Q: A lysine sits on a loop of the target, a winged helix-turn-helix transcriptional regulator from Methanomassiliicoccus, beside a surface built from helix and strand. The binder is a nanobody, numbered sequentially along its chain.

The target sequence is: MKDEEATNVLDIDHVFSILRYLECRSGEEVLASELRAVMPNYGRMMLIVGELEGKGLVEIRTETKPRKRYILSLTERGHVVARKLQALDDLIQSWQ

The starting nanobody is: EVQLVESGGGLVQAGGSLRLSCVASGIDSGMFDMAWYRQPPGNERDWVATIQFAKISYADSVKGRFTVSRDNAKNTLYLQMNSLEPEDTATYYCWDDDHKIWGQGTLVTVSS

In silico complex, binder last:
Amino acid sequence: MKDEEATNVLDIDHVFSILRYLECRSGEEVLASELRAVMPNYGRMMLIVGELEGKGLVEIRTETKPRKRYILSLTERGHVVARKLQALDDLIQSWQ
Amino acid sequence: EVQLVESGGGLVQAGGSLRLSCVASGIDSGMFDMAWYRQPPGNERDWVATIQFAKISYADSVKGRFTVSRDNAKNTLYLQMNSLEPEDTATYYCWDDDHKIWGQGTLVTVSS
């Protein structure tokens, strides 16, 4: 479909907030439902998370017991990207 | 209420192609984990392919001939079937693992 025109991954809605949340929670189990703190619309948020998985930045693990849940984490590349974005944000804020 | 409606089935000669669609309606939480199954006449329902977010898997019998894709904006799952063989004759079903529902099926008949 032509509506998938190239979009920079960094232009994806809430990408920095999502990656930062997951980086801050590194080493912990993060349920997908917890990202409502970042973006209240769960369905739209999970579509964005799926795009990040497709870019190799996020990993989605499915648990089925006691009921179906999605567990989110950063990949190795996702950690690198999250840390670089934080460093850029720190730089910008240092000029304030 | 969530419902799945398959379409695109029909009669095709061996070597031909068809594209199946599965349109979801009534979705309020998203569809992320979807699959295609098929039921040959007189046989059990067999797994064909799964798409879970960005991960796609295929049964060995269809690898290289079938392609799954999804259009999230339209809540539609596709199955592109190329190089069809008579053994592909079956009713094809869409499965939504997030909502645990089946579609009603669309018949594909491949003539030799």

What kind of evidence is there about this pair?

A: Every structure and effect here is predicted, and no binding measurements are involved. The starting nanobody has no reliable placement on the target. Each mutant is compared with the template, meaning the best design so far, and all substitutions are in the binder.

Q: What does F53S, in CDR2, do?

A: It is predicted to be damaging. A large aromatic ring gives way to a small polar group, but neither version docks convincingly, so no particular contact can be blamed.

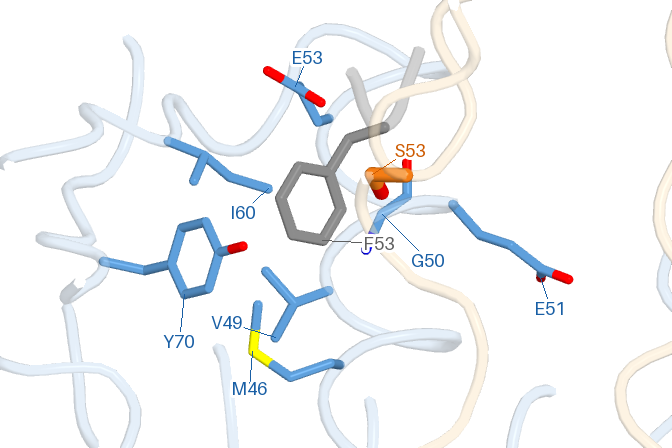
F53S near target M46, G50, I60 and Y70, with the old side chain gray, the new one orange and target residues blue. Only one of the repeated predictions is pictured each time, with dashes for its possible hydrogen bonds; a bond that most other predictions lack is treated as absent in the text.

Q: And A54N, next door?

A: This too is predicted to be damaging. Asparagine adds bulk and a polar amide to CDR2, and the binder's position remains uncertain.

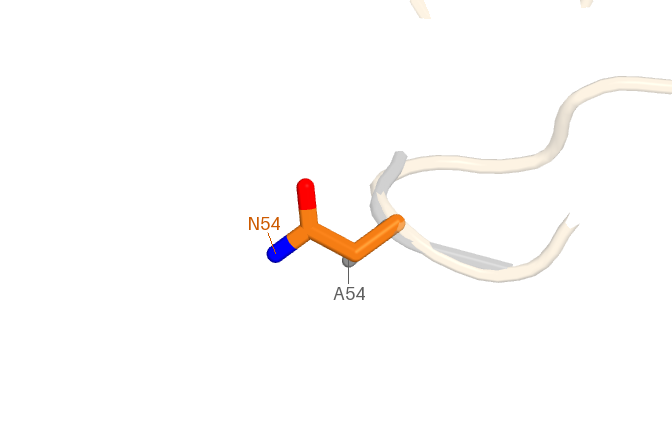
A54N, with the old binder overlaid on the new pose and no target residue close enough to draw.

Q: What about A54F?

A: The prediction is again damaging. Polar and aromatic replacements both fare worse than alanine, which may reflect their size, though there is no trustworthy interface to check.

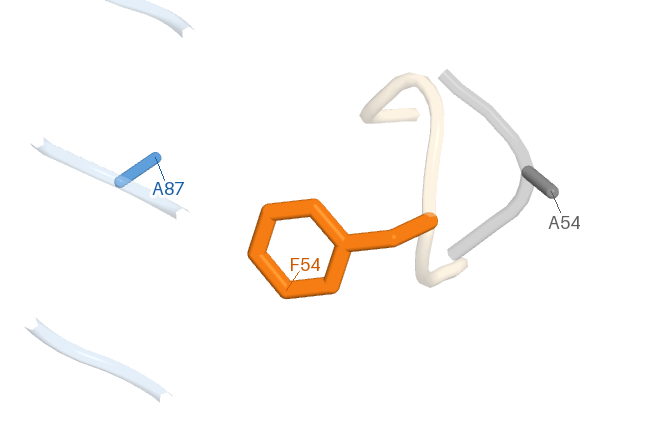
A54F near target A87, with the old binder overlaid on the new pose.

Q: How does F32W, in CDR1, fare?

A: Enlarging this ring is predicted to be damaging. Tryptophan keeps the aromatic character, but with the docking unresolved, contacts cannot explain why it does worse.

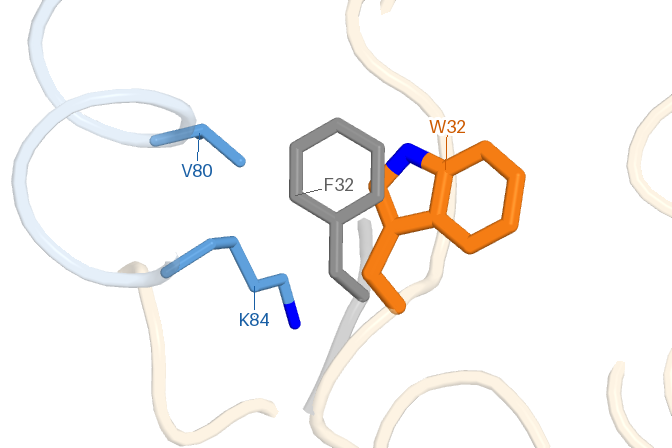
F32W near target V80 and K84, with the old binder overlaid on the new pose.

Q: What happens with F53I?

A: Isoleucine is predicted to be damaging here. The complex is still ill defined, but the result suggests that hydrophobicity alone does not replace the flat ring.

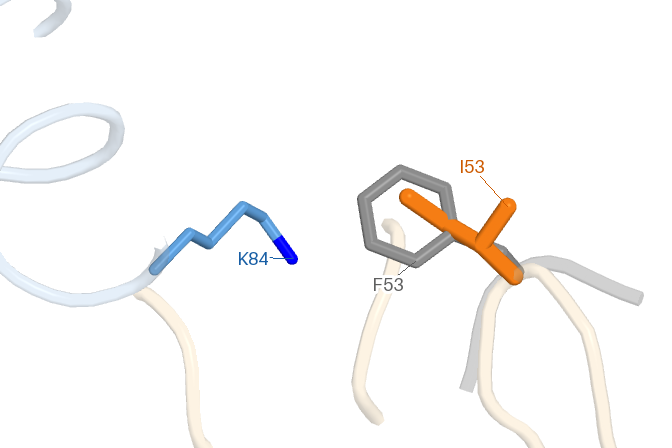
F53I near target K84, with the old binder overlaid on the new pose.

Q: And D97E, in CDR3?

A: The substitution is predicted to be damaging. It keeps the negative charge and lengthens the side chain by one carbon. Neither model offers dependable contacts.

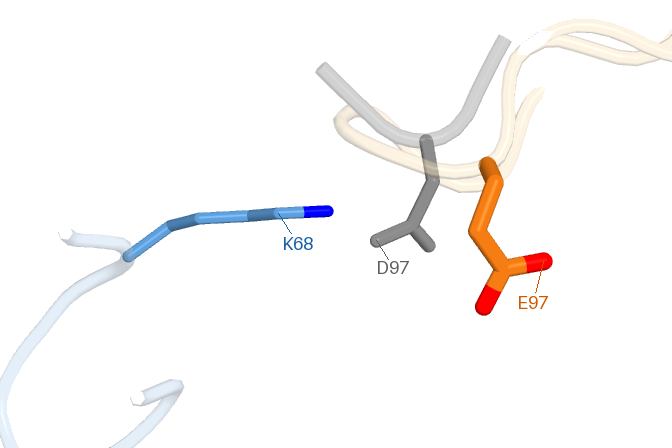
D97E beside target K68.

Q: What about D97N?

A: It is likewise predicted to be damaging, with the placement still in doubt. Asparagine keeps roughly the shape of aspartate without its charge, so both length and charge may matter here.

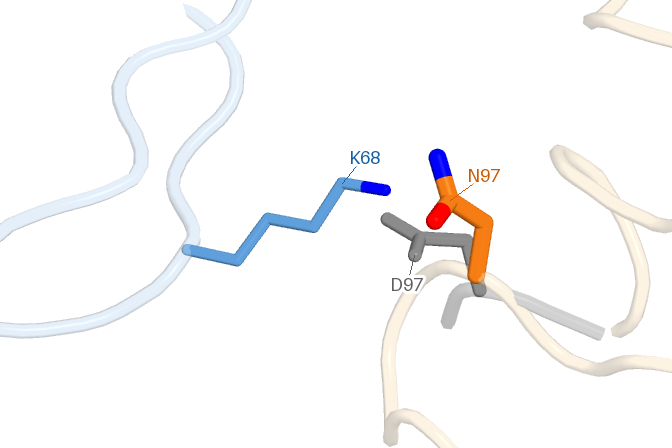
D97N beside target K68.

Q: What does D33V do in CDR1?

A: Valine is predicted to be tolerated, with about the same result as the template, which keeps D33. Since neither settles on the target, this says little about the acid's role in a formed interface.

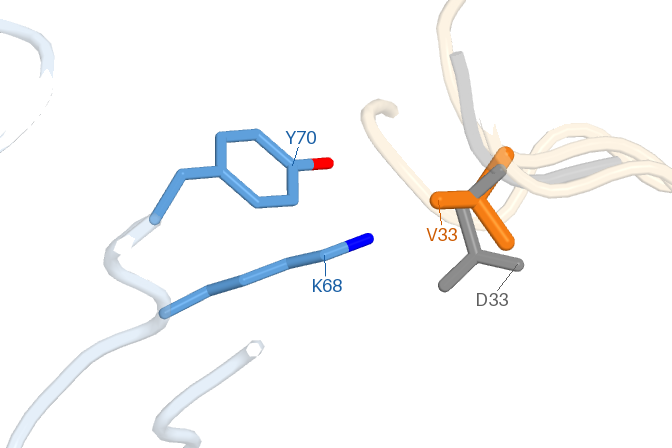
D33V beside target K68 and Y70.

Q: How about F53E?

A: Putting a negative charge in place of the ring is predicted to be damaging. No credible binding arrangement emerges to show why.

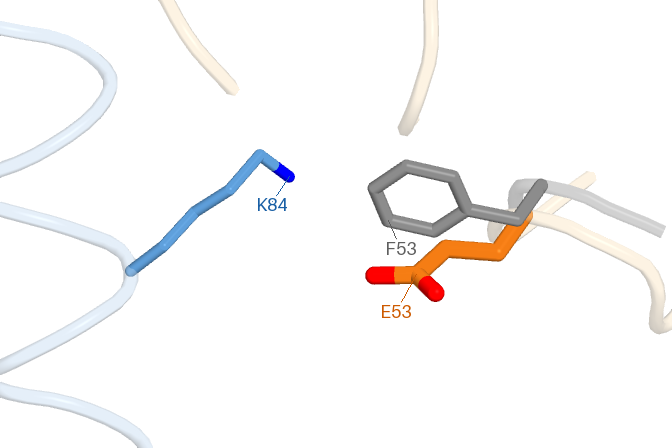
F53E near target K84, with the old binder overlaid on the new pose.

Q: And F53N?

A: A neutral amide is predicted to be damaging as well, and the docking stays unresolved. What the replacements here share is the loss of the aromatic ring. The starting sequence remains the template.

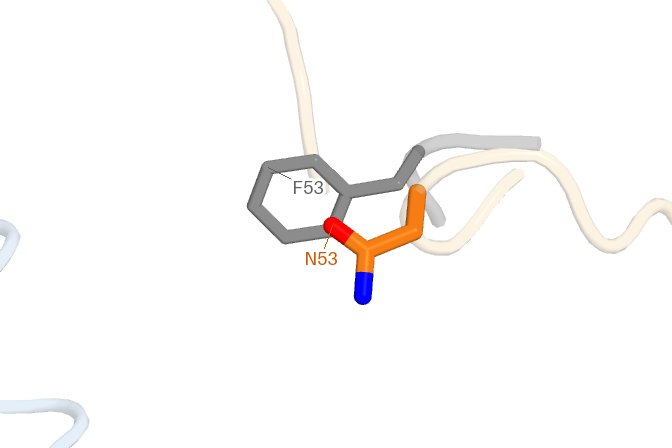
F53N, with the old binder overlaid on the new pose and no target residue close enough to draw.

Q: What does Q52R do in CDR2?

A: It is predicted to be strongly advantageous, and this mutant becomes the template. The binder now takes up a defined position, with R52 just grazing target E53 on a helix and target T62 on a strand. A long, positive side chain plausibly suits the neighborhood of that glutamate, but such light contact does not fully explain so large a gain.

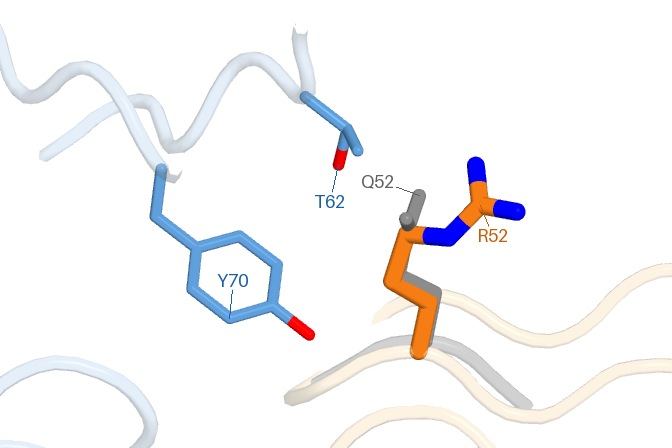
Q52R beside target T62 and Y70.

Q: What about K55H, further along that loop?

A: Histidine is predicted to be severely damaging. Binder K55 lies against target E53 and forms a salt bridge with it, whereas H55 only brushes target G50, E51 and G54. The binder shifts, and its A54 loses both a backbone hydrogen bond and its packing with target E53. Shorter and mostly uncharged, histidine probably cannot hold the loop against that glutamate. The template keeps K55.

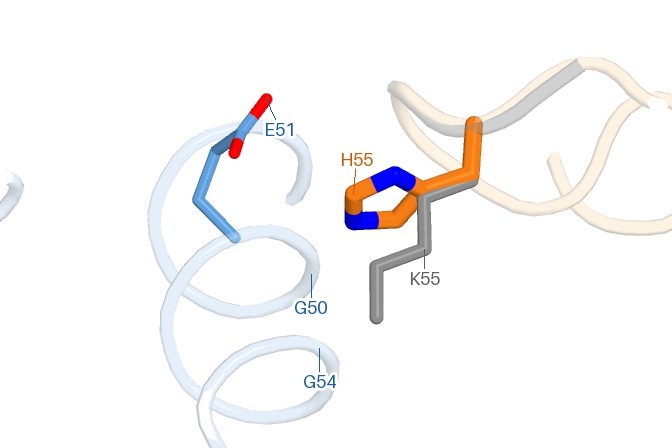
K55H near target G50, E51 and G54, with the old binder overlaid on the new pose.

Q: How does D33E fare?

A: The longer acid is predicted to be advantageous and joins R52 in the template. Both aspartate and glutamate form a salt bridge with target K68, the loop lysine. The differences lie elsewhere: binder F32 now rests against target Y42 and Y70, while binder A54 loses its packing with target E53. The extra reach may preserve the charge pair while letting the neighboring ring settle among the tyrosines.

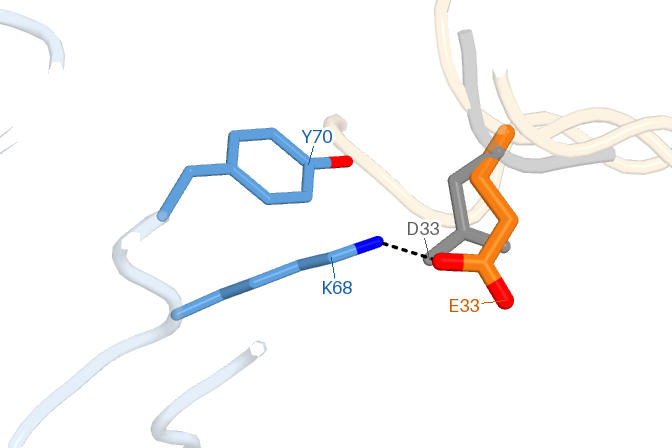
D33E beside target K68 and Y70.

Q: What happens with F53G?

A: Removing the side chain is predicted to be damaging. Binder F53 nestles against target M46, G50, I60 and Y70, while glycine keeps only a faint touch on G50. The binder moves: its F32 gains contact with target I60 and its E33 a hydrogen bond to target Y70, but F32 leaves target Y42 and K55 no longer lies against target E53.

The ring seems to fill a hydrophobic patch between helix and strands, which would also fit the earlier results with serine, isoleucine, glutamate and asparagine. F53 stays.

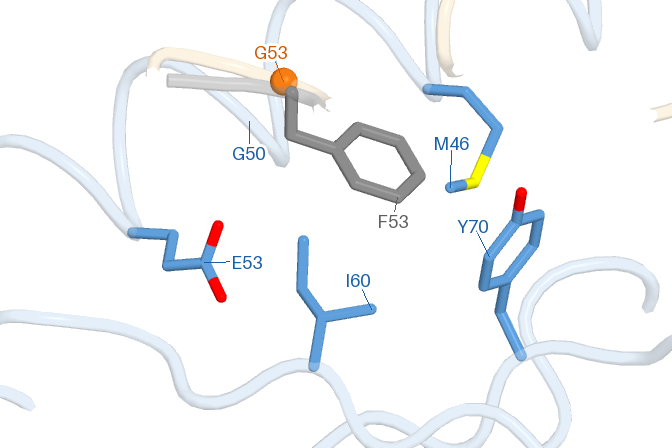
F53G among target M46, G50, E53, I60 and Y70.

Q: And A54S?

A: Serine is predicted to be advantageous, and the template takes it on. Binder A54 only skims target G50, E53 and G54. S54 hydrogen-bonds to target E53 through both its backbone and its side chain, and also to the backbone of target G54.

A small hydroxyl probably suits this close approach to the helix, where glycine leaves the backbone accessible. Asparagine and phenylalanine may be too large, although their results come from the starting sequence, with its uncertain docking.

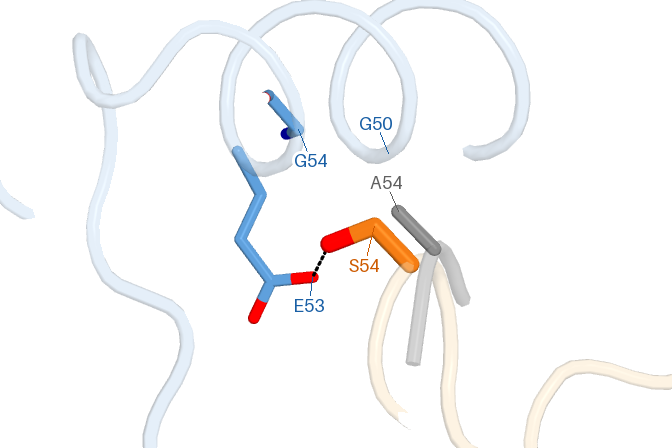
A54S beside target G50, E53 and G54.

Q: What does I56K do?

A: This CDR2 substitution is predicted to be tolerated, making no clear difference. Neither isoleucine nor lysine keeps a lasting contact with the target, so the added charge apparently finds no partner. The template retains I56.

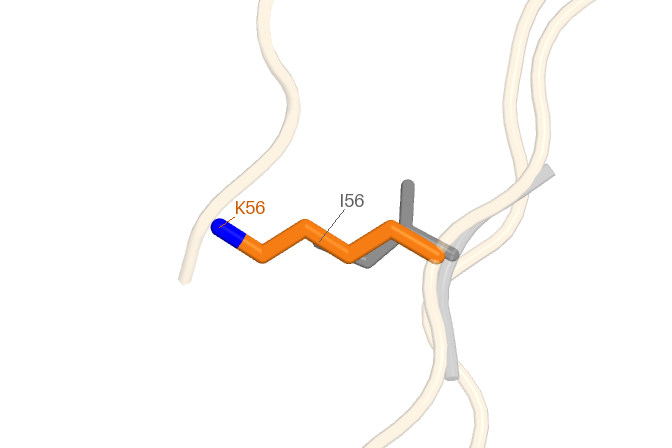
I56K, with no target residue close enough to draw.

Q: Which design comes out best overall?

A: The one carrying Q52R, D33E and A54S. It is predicted to be far better than the start, though confidence in its modelled interface is only moderate.

Its sequence is: EVQLVESGGGLVQAGGSLRLSCVASGIDSGMFEMAWYRQPPGNERDWVATIRFSKISYADSVKGRFTVSRDNAKNTLYLQMNSLEPEDTATYYCWDDDHKIWGQGTLVTVSS

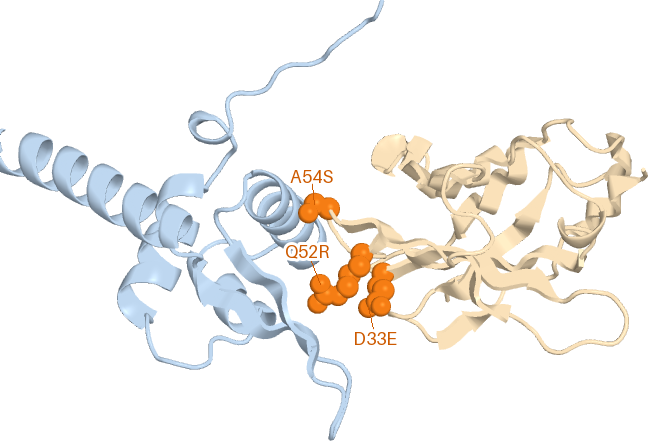
The whole final complex, with the target pale blue, the binder pale orange and the side chains that differ from the start as orange spheres.

Q: What does this target want from a binder?

A: The predictions favor aromatic rings on its hydrophobic patch, with matching charges on either side. Binder F53 covers target M46, G50, I60 and Y70, and binder F32 lies against target Y42, G43, M46 and Y70. Phenylalanine is preferred to every alternative tried at either position.

Around target E53, they favor long, positive side chains flanking a small hydrogen-bonding one. In the final model, binder R52 forms a salt bridge with that glutamate and hydrogen-bonds to target T62 and the backbone of target I60. Binder S54 bonds to the helix, and binder K55 lies against the glutamate, though without its earlier salt bridge.

Target K68 calls for acids. Binder E33, D97 and D98 all pair with it, and D98 also hydrogen-bonds to target Y70. Length appears to matter, with glutamate favored at binder position 33 and aspartate at 97.

In the binder, the predictions argue against losing the ring at 53 or placing histidine at 55. Less securely, because the evidence comes from poorly docked designs, they also disfavor tryptophan at 32, larger side chains at 54, and lengthening or neutralizing D97.